Student: The target is Veg protein: MPKSILDIKNSIDCHVGNRIVLKANGGRKKTIKRSGILKETYPSVFIVELDQDKHNFERVSYTYTDVLTENVQVSFEEDNHHESIAH

The starting nanobody is: EVQLVESGGGLVQPGGSLRLSCAASGFTFTDRTFIGWVRRAPGKGEELVAYIVLRGGRTWYADSVKGRFTISADISKNTAYLQMNSLRVEDTAVYYCARVTSFYNLYPNFDYWGQGTLVTVSS

Modelled complex:
């Protein structure tokens, strides 16, 4: 686990423009999963443009403190299709 | 097939320098490529040393190597590098380069690994 806000910010900064998956603790064993694109990072927050799921929803922000306290877990999956020959 | 081949390891005295190379074949570095260096010392687990994303040249370093190691990549040569300065005995390890496939809770997962190159720091 990264040990500081700066470590978390530096890691997340590496992924601007990439797909992001977020899992947030919703209380009472609820986990809220969201996915989208990591659009922007700022000194205290990062902005995710959520996948258009069902009807609308566009942009949300999260703090690096949310990640540090594990109120949200962040994952990325790199697209290697252009780098590998599969067919 | 995807391959990563490390070179540049060897024996060096404390305070010395080495430059490791990681030549890739079977895929081409792009702006979205992440390459990392991981080391294994005898009797110790794996330690993520550094990684680089080629988009914007952003880098991450473990606290144990900050200020002493520099990761870089040359897209035109399809090669990543680890410049290791001010080496210490505790840096002795086999160093692997690897391609990142995903991050889970900010920890990288790797899909292809090199064979490793031994770095020995000893007086």
């Amino acid at each position: 686990m990264p040990k500081s806000i700066l470590d978390i910010k530096n890691s997340i900064d590496c992924h601007v423009g990439n797909r992001i998956v977020l899992k947030a603790n919703g209380g009472r064993k609820k986990t809220i999963k969201r996915s989208g694109i990591l659009k922007e990072t700022y000194p205290s927050v990062f902005i995710v443009e959520l996948d258009q799921d069902k009807h609308n929803f566009e942009r949300v922000s999260y703090t690096y403190t949310d990640v540090l306290t594990e109120n949200v877990q962040v994952s990325f999956e790199e697209d290697n299709h252009h780098e590998s020959i599969a067919h | 097939e995807v391959q990563l081949v490390e070179s540049g390891g060897g024996l060096v005295q404390p305070g010395g320098s080495l430059r490791l190379s990681c030549a890739a074949s079977g895929f081409t570095f792009t702006d979205r490529t992440f390459i990392g260096w991981v080391r294994r010392a005898p009797g110790k687990g794996e330690e993520l040393v550094a990684y680089i994303v080629l988009r914007g040249g952003r880098t991450w370093y473990a606290d144990s190597v900050k200020g002493r190691f520099t990761i870089s990549a040359d897209i035109s040569k399809n090669t990543a590098y680890l410049q290791m300065n001010s080496l210490r005995v505790e840096d002795t390890a086999v160093y692997y380069c690897a391609r990142v496939t995903s991050f889970y809770n900010l920890y990288p997962n790797f899909d292809y690994w090199g064979q490793g190159t031994l770095v020995t720091v000893s007086s």

All structures and binding effects here are predicted by computation rather than measured in a laboratory.

What does F27H do in the binder's CDR1?

Tutor: The variant ranks about level with the parent, which is retained. Neither phenylalanine nor histidine makes a lasting target contact here, which may explain the indifference.

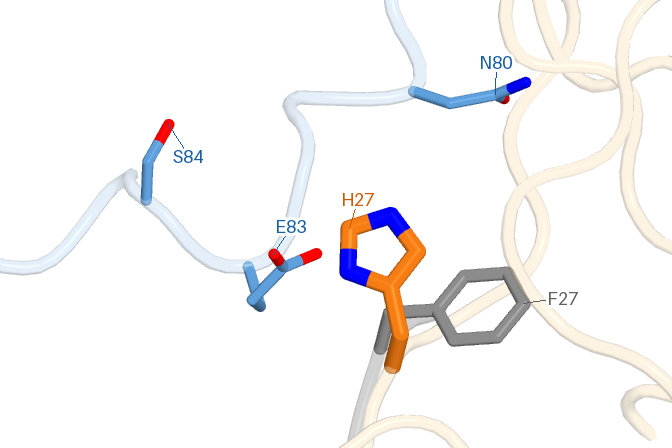
F27H near target N80, E83 and S84, with the old side chain gray, the new one orange and target residues blue. Each close-up shows one of several predicted models, with close polar atoms joined by dashes; some don't hold up in repeat predictions, and the text doesn't count them.

Student: What about L106Y in CDR3?

Tutor: It is a predicted loss. L106 nestles among target P2, I8, S11, I12 and V74, and forms a backbone hydrogen bond with V74. With tyrosine, no reliable binding arrangement emerges. This largely nonpolar patch probably has trouble accommodating a bigger ring with a polar tip.

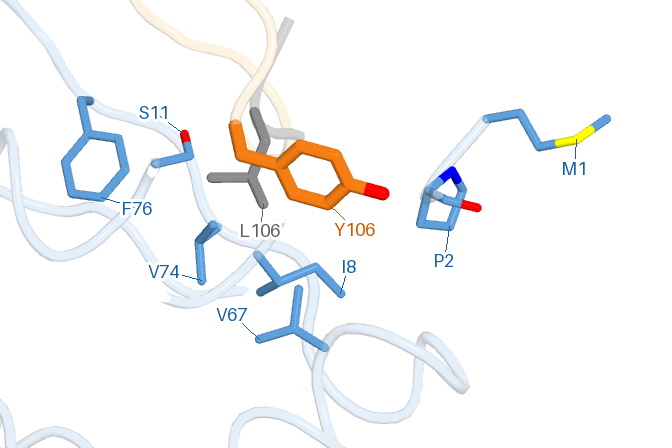
L106Y among target P2, I8, S11, V74 and F76.

Student: And R58W in CDR2?

Tutor: The modelled interface improves, and this variant becomes the parent. Arginine rests against target C14 alone, whereas tryptophan covers N10, S11 and C14. The binder shifts, and its Y51 loses contact with target C14. A broad, flat ring seems to suit this helix face better than a flexible charged chain.

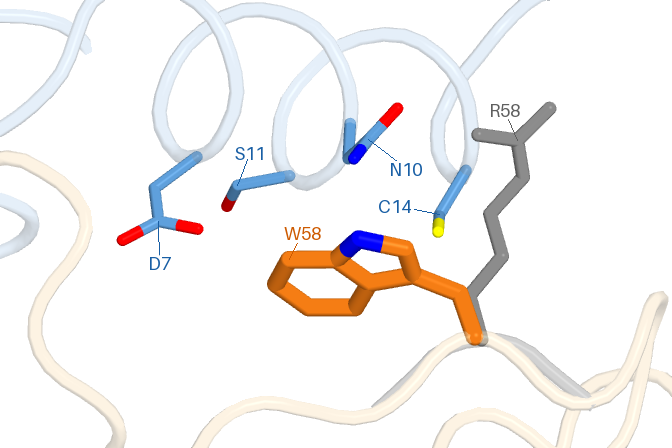
R58W beside target D7, N10, S11 and C14, with the old binder overlaid on the new pose.

Student: How does T101S in CDR3 fare?

Tutor: The ranking is essentially unchanged, so threonine stays. Both residues form a backbone hydrogen bond with target E78, which apparently does not need threonine's extra methyl group.

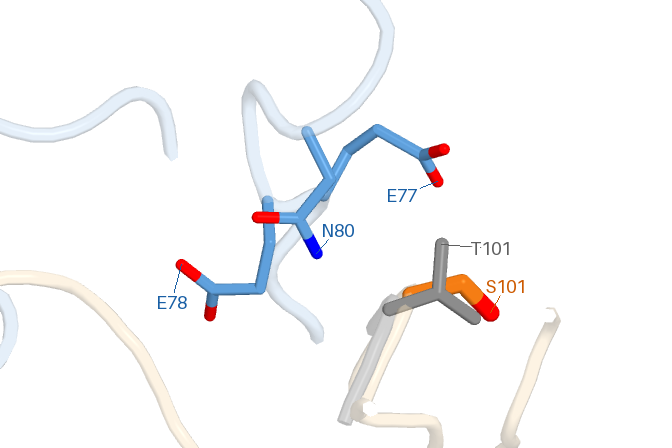
T101S near target E77, E78 and N80.

Student: What happens with F34W in CDR1?

Tutor: It underperforms in silico. F34 sits against target C14, H15 and E78, while the tryptophan variant cannot be placed with confidence. The space may fit a single ring better than two fused ones.

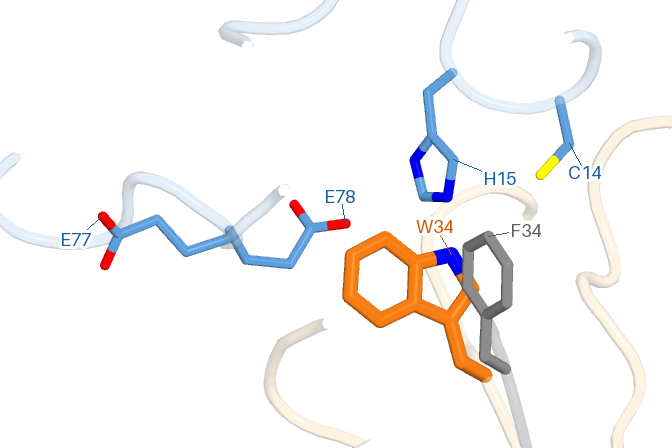
F34W beside target C14, H15, E77 and E78.

Student: And F103L in CDR3?

Tutor: That is a large predicted loss. F103 touches target H15, F76 and E78, and pairs its backbone with that of F76. Leucine leaves the binding mode uncertain. It is still hydrophobic, so the ring's size and flatness probably matter here, where the target's helix and strand meet.

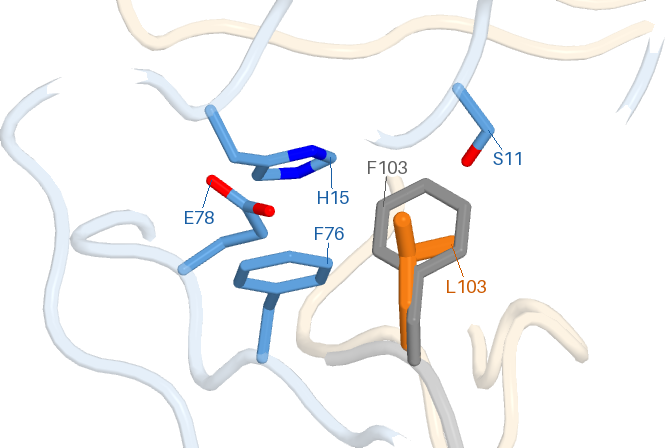
F103L among target S11, H15, F76 and E78.

Student: What does L106D do in CDR3?

Tutor: It ranks far lower. In this parent, leucine contacts target P2, I8, V74 and F76, and aspartate yields no dependable complex. Burying a charge among those nonpolar side chains is likely costly. Together with L106Y, this suggests a preference for a medium-sized hydrophobic residue.

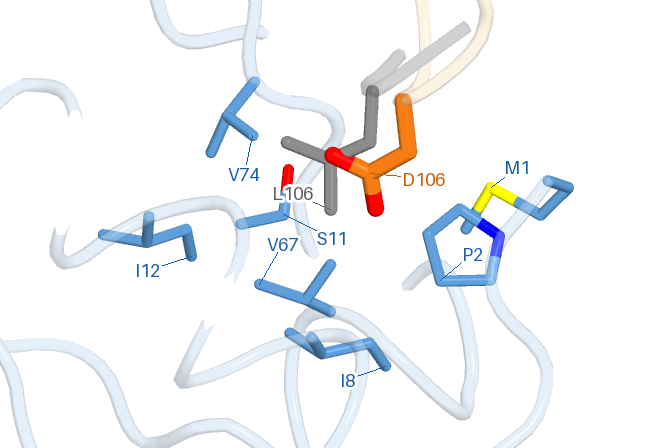
L106D overlaid on the parent's pose, near target P2, I8, I12 and V74.

Student: How about R55E in CDR2?

Tutor: The mutation is expected to hurt badly. R55 only grazes target C14 and V16, yet the glutamate variant has no convincing placement. Those faint contacts do not explain so large an effect.

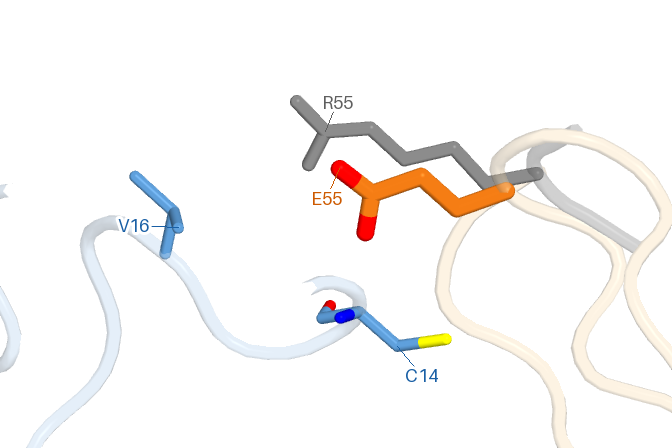
R55E overlaid on the parent's pose, near target C14 and V16.

Student: And W58T in the same loop?

Tutor: The modelled interface deteriorates. Threonine keeps the contact with target C14 but gives up N10 and S11. It appears too short to span the helix face as tryptophan does.

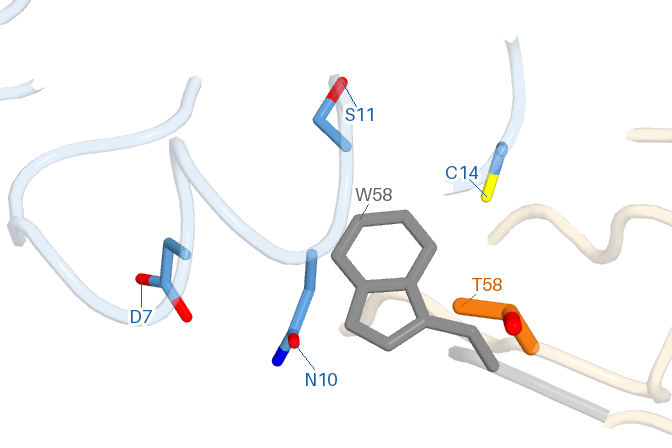
W58T beside target D7, N10, S11 and C14.

Student: What comes of R99Y in CDR3?

Tutor: It underperforms by a wide margin in silico. R99 lies against target N80 and forms a salt bridge with E83 in this parent. Tyrosine cannot supply that positive charge, which may be why the variant's position on the target becomes uncertain.

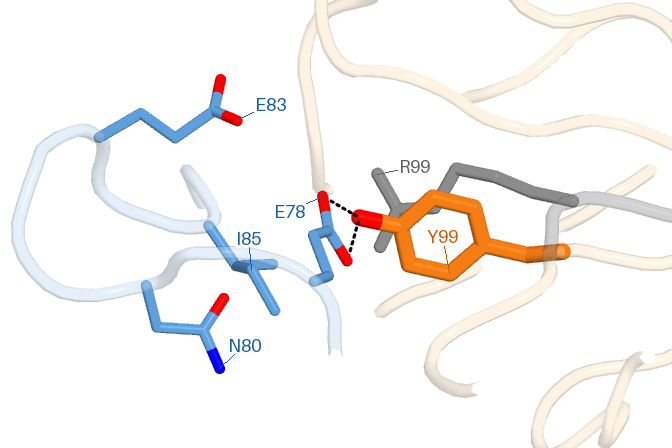
R99Y near target E78, N80, E83 and I85.

Student: What about S102T, also in CDR3?

Tutor: It ranks lower. Serine and threonine both touch target E77, so the contacts offer no clear reason. The extra branch might crowd a stretch where the two backbones run close together.

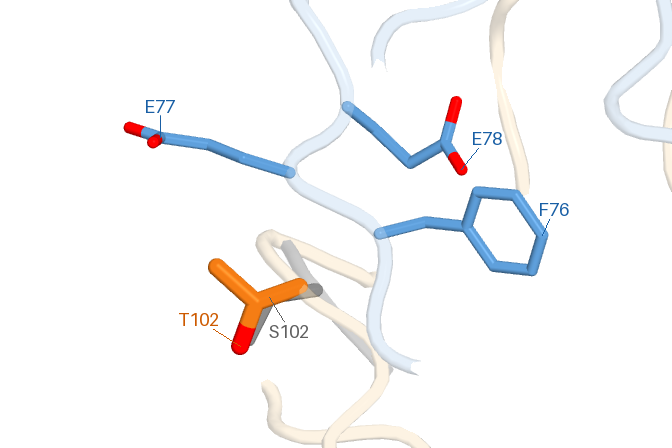
S102T alongside target F76, E77 and E78.

Student: And R55L in CDR2?

Tutor: This is a predicted gain, carried forward with R58W. Arginine's faint contacts with target C14 and V16 disappear, and leucine makes no persistent ones. Binder F34 also loses target C14, and binder F103 stops leaning on target F76, so contacts do not explain the gain. Given the glutamate result, this peripheral position may prefer an uncharged residue.

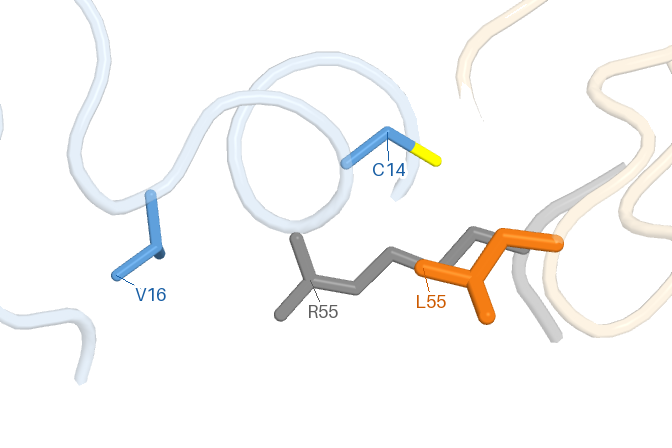
R55L near target C14 and V16.

Student: How does N105M in CDR3 compare with that parent?

Tutor: The modelled interface deteriorates sharply. N105 lies against target Q73, and its backbone hydrogen-bonds to V74 and S75. Methionine gives no trustworthy arrangement. A short polar side chain may suit this position along the strand better than a long nonpolar one.

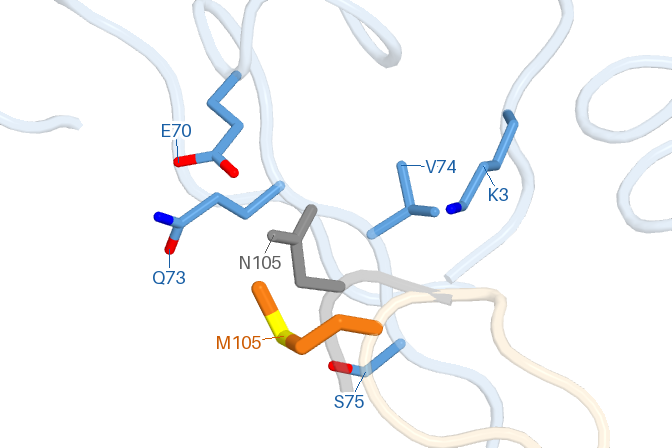
N105M near target E70, Q73, V74 and S75.

Student: What does F34W do on this background?

Tutor: Here it is a large predicted loss. F34 now contacts target H15 and E78, and tryptophan again leaves the complex poorly defined. Losses on two parents strengthen the case for a size limit.

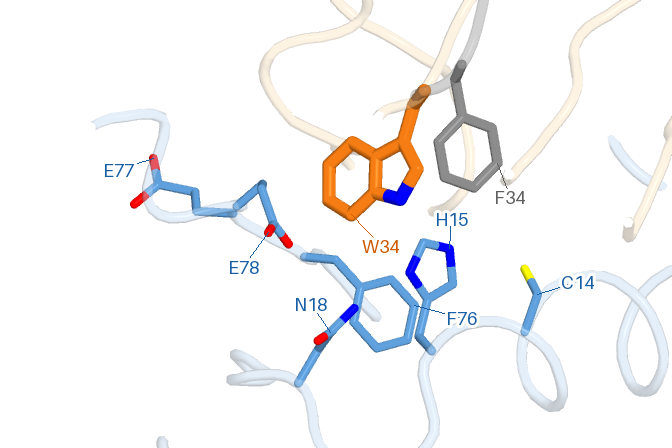
F34W beside target C14, H15, N18 and E78.

Student: And the reversal W58R?

Tutor: It ranks far lower. Tryptophan covers target N10, S11 and C14, whereas with arginine the binder finds no clear seat. This fits the idea that the ring helps hold CDR2 against the helix.

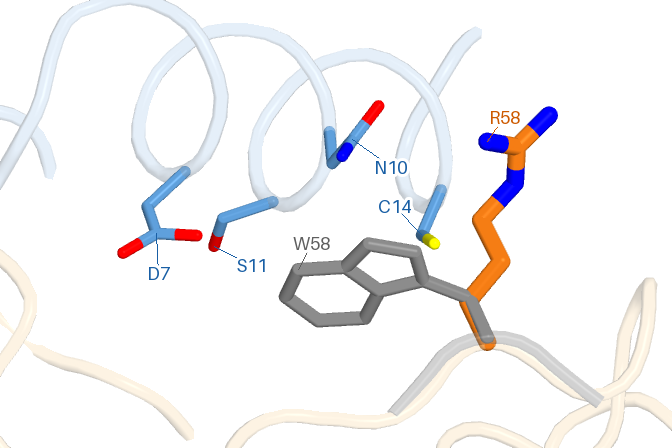
W58R overlaid on the parent's pose, beside target D7, N10, S11 and C14.

Student: What about T101H in CDR3?

Tutor: It is expected to hurt. The backbone bond to target E78 survives, so the cause is not evident from the contacts. Since serine is tolerated, histidine's bulk is a plausible culprit.

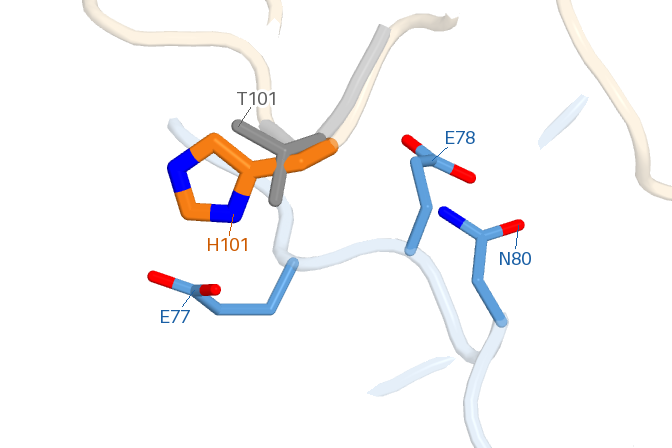
T101H near target E77, E78 and N80.

Student: How does V53Y in CDR2 fare?

Tutor: It outperforms the parent in silico and joins R58W and R55L. Valine simply touches target C14, while tyrosine keeps that contact and adds a hydrogen bond to the C14 backbone. Binder F34 regains target C14, although binder W60 loses target M1. Tyrosine's longer reach and hydroxyl group probably account for the gain.

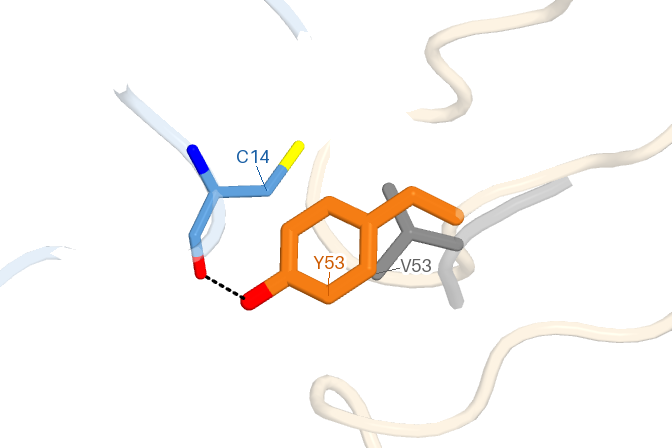
V53Y beside target C14.

Student: With that tyrosine in place, what does N105M do?

Tutor: It brings a large predicted loss. Methionine keeps target Q73 and the V74 backbone bond and reaches M1 and E70, but drops the S75 bond. Elsewhere, binder R32 gains a hydrogen bond to target N18, and binder F103 settles against target F76. However, binder L106 loses its backbone bond to target V74 and its contact with F76, and binder Y107 leaves target M1. The disturbed strand pairing seems to outweigh the additions.

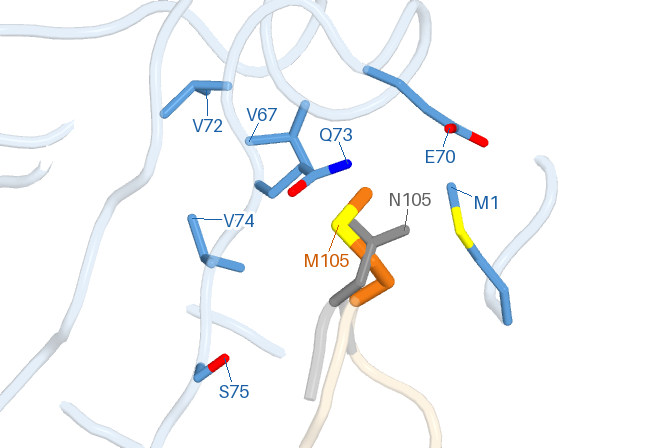
N105M among target M1, E70, Q73, V74 and S75.

Student: And W58R on this parent?

Tutor: The variant underperforms heavily in silico. Tryptophan spans target D7, N10, S11 and C14. Arginine reaches only C14 and hydrogen-bonds to its backbone, while binder Y53 loses its own bond there. Binder Y51 and W60 pick up target S11, but binder L106 loses target F76, and binder D63 approaches the like-charged target D7. The new polar contacts apparently cannot replace the ring's coverage.

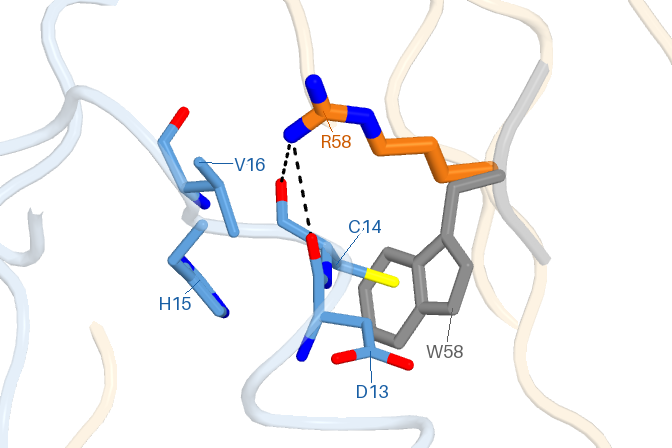
W58R near target D13, C14, H15 and V16, with the old binder overlaid on the new pose.

Student: Which design comes out best overall?

Tutor: The one carrying V53Y/R55L/R58W, all in CDR2. It ranks far higher than the start, and its interface is predicted with moderate confidence.

Its sequence is: EVQLVESGGGLVQPGGSLRLSCAASGFTFTDRTFIGWVRRAPGKGEELVAYIYLLGGWTWYADSVKGRFTISADISKNTAYLQMNSLRVEDTAVYYCARVTSFYNLYPNFDYWGQGTLVTVSS

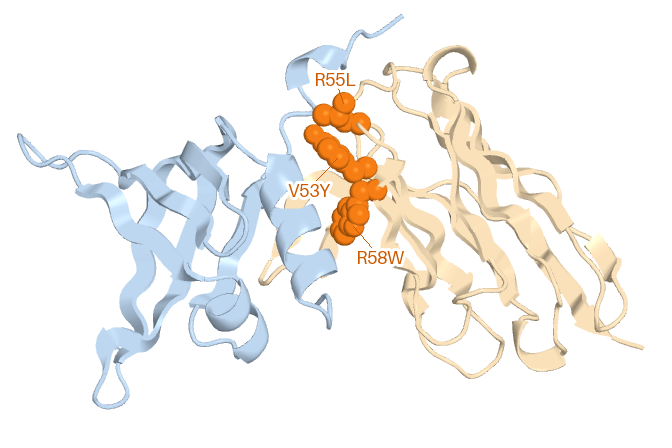
The final complex, with the target pale blue, the binder pale orange and the V53Y/R55L/R58W side chains as orange spheres.

Student: So what does this target want from a binder?

Tutor: The predictions favor a binder that engages two surfaces. Along the target stretch from Q73 to E78, CDR3 pairs backbone to backbone through positions 101, 103, 105 and 106. Side chains still matter there: a small residue at 101, serine at 102, an aromatic ring at 103, asparagine at 105, and leucine at 106 for the nonpolar patch around target I8 and V74. Arginine is preferred at binder position 99, near target N80 and E83.

On the target helix from D7 to H15, they favor aromatic binder residues: tryptophan at 58 for broad coverage, tyrosine at 53 to reach the backbone of target C14, and phenylalanine at 34. At the edge, leucine at 55 ranks above either charged residue tried.

The changes to avoid, on these predictions, are extra bulk at 34, 101 or 102, tyrosine at 99, leucine at 103, methionine at 105, aspartate or tyrosine at 106, glutamate at 55, and giving up the ring at 58.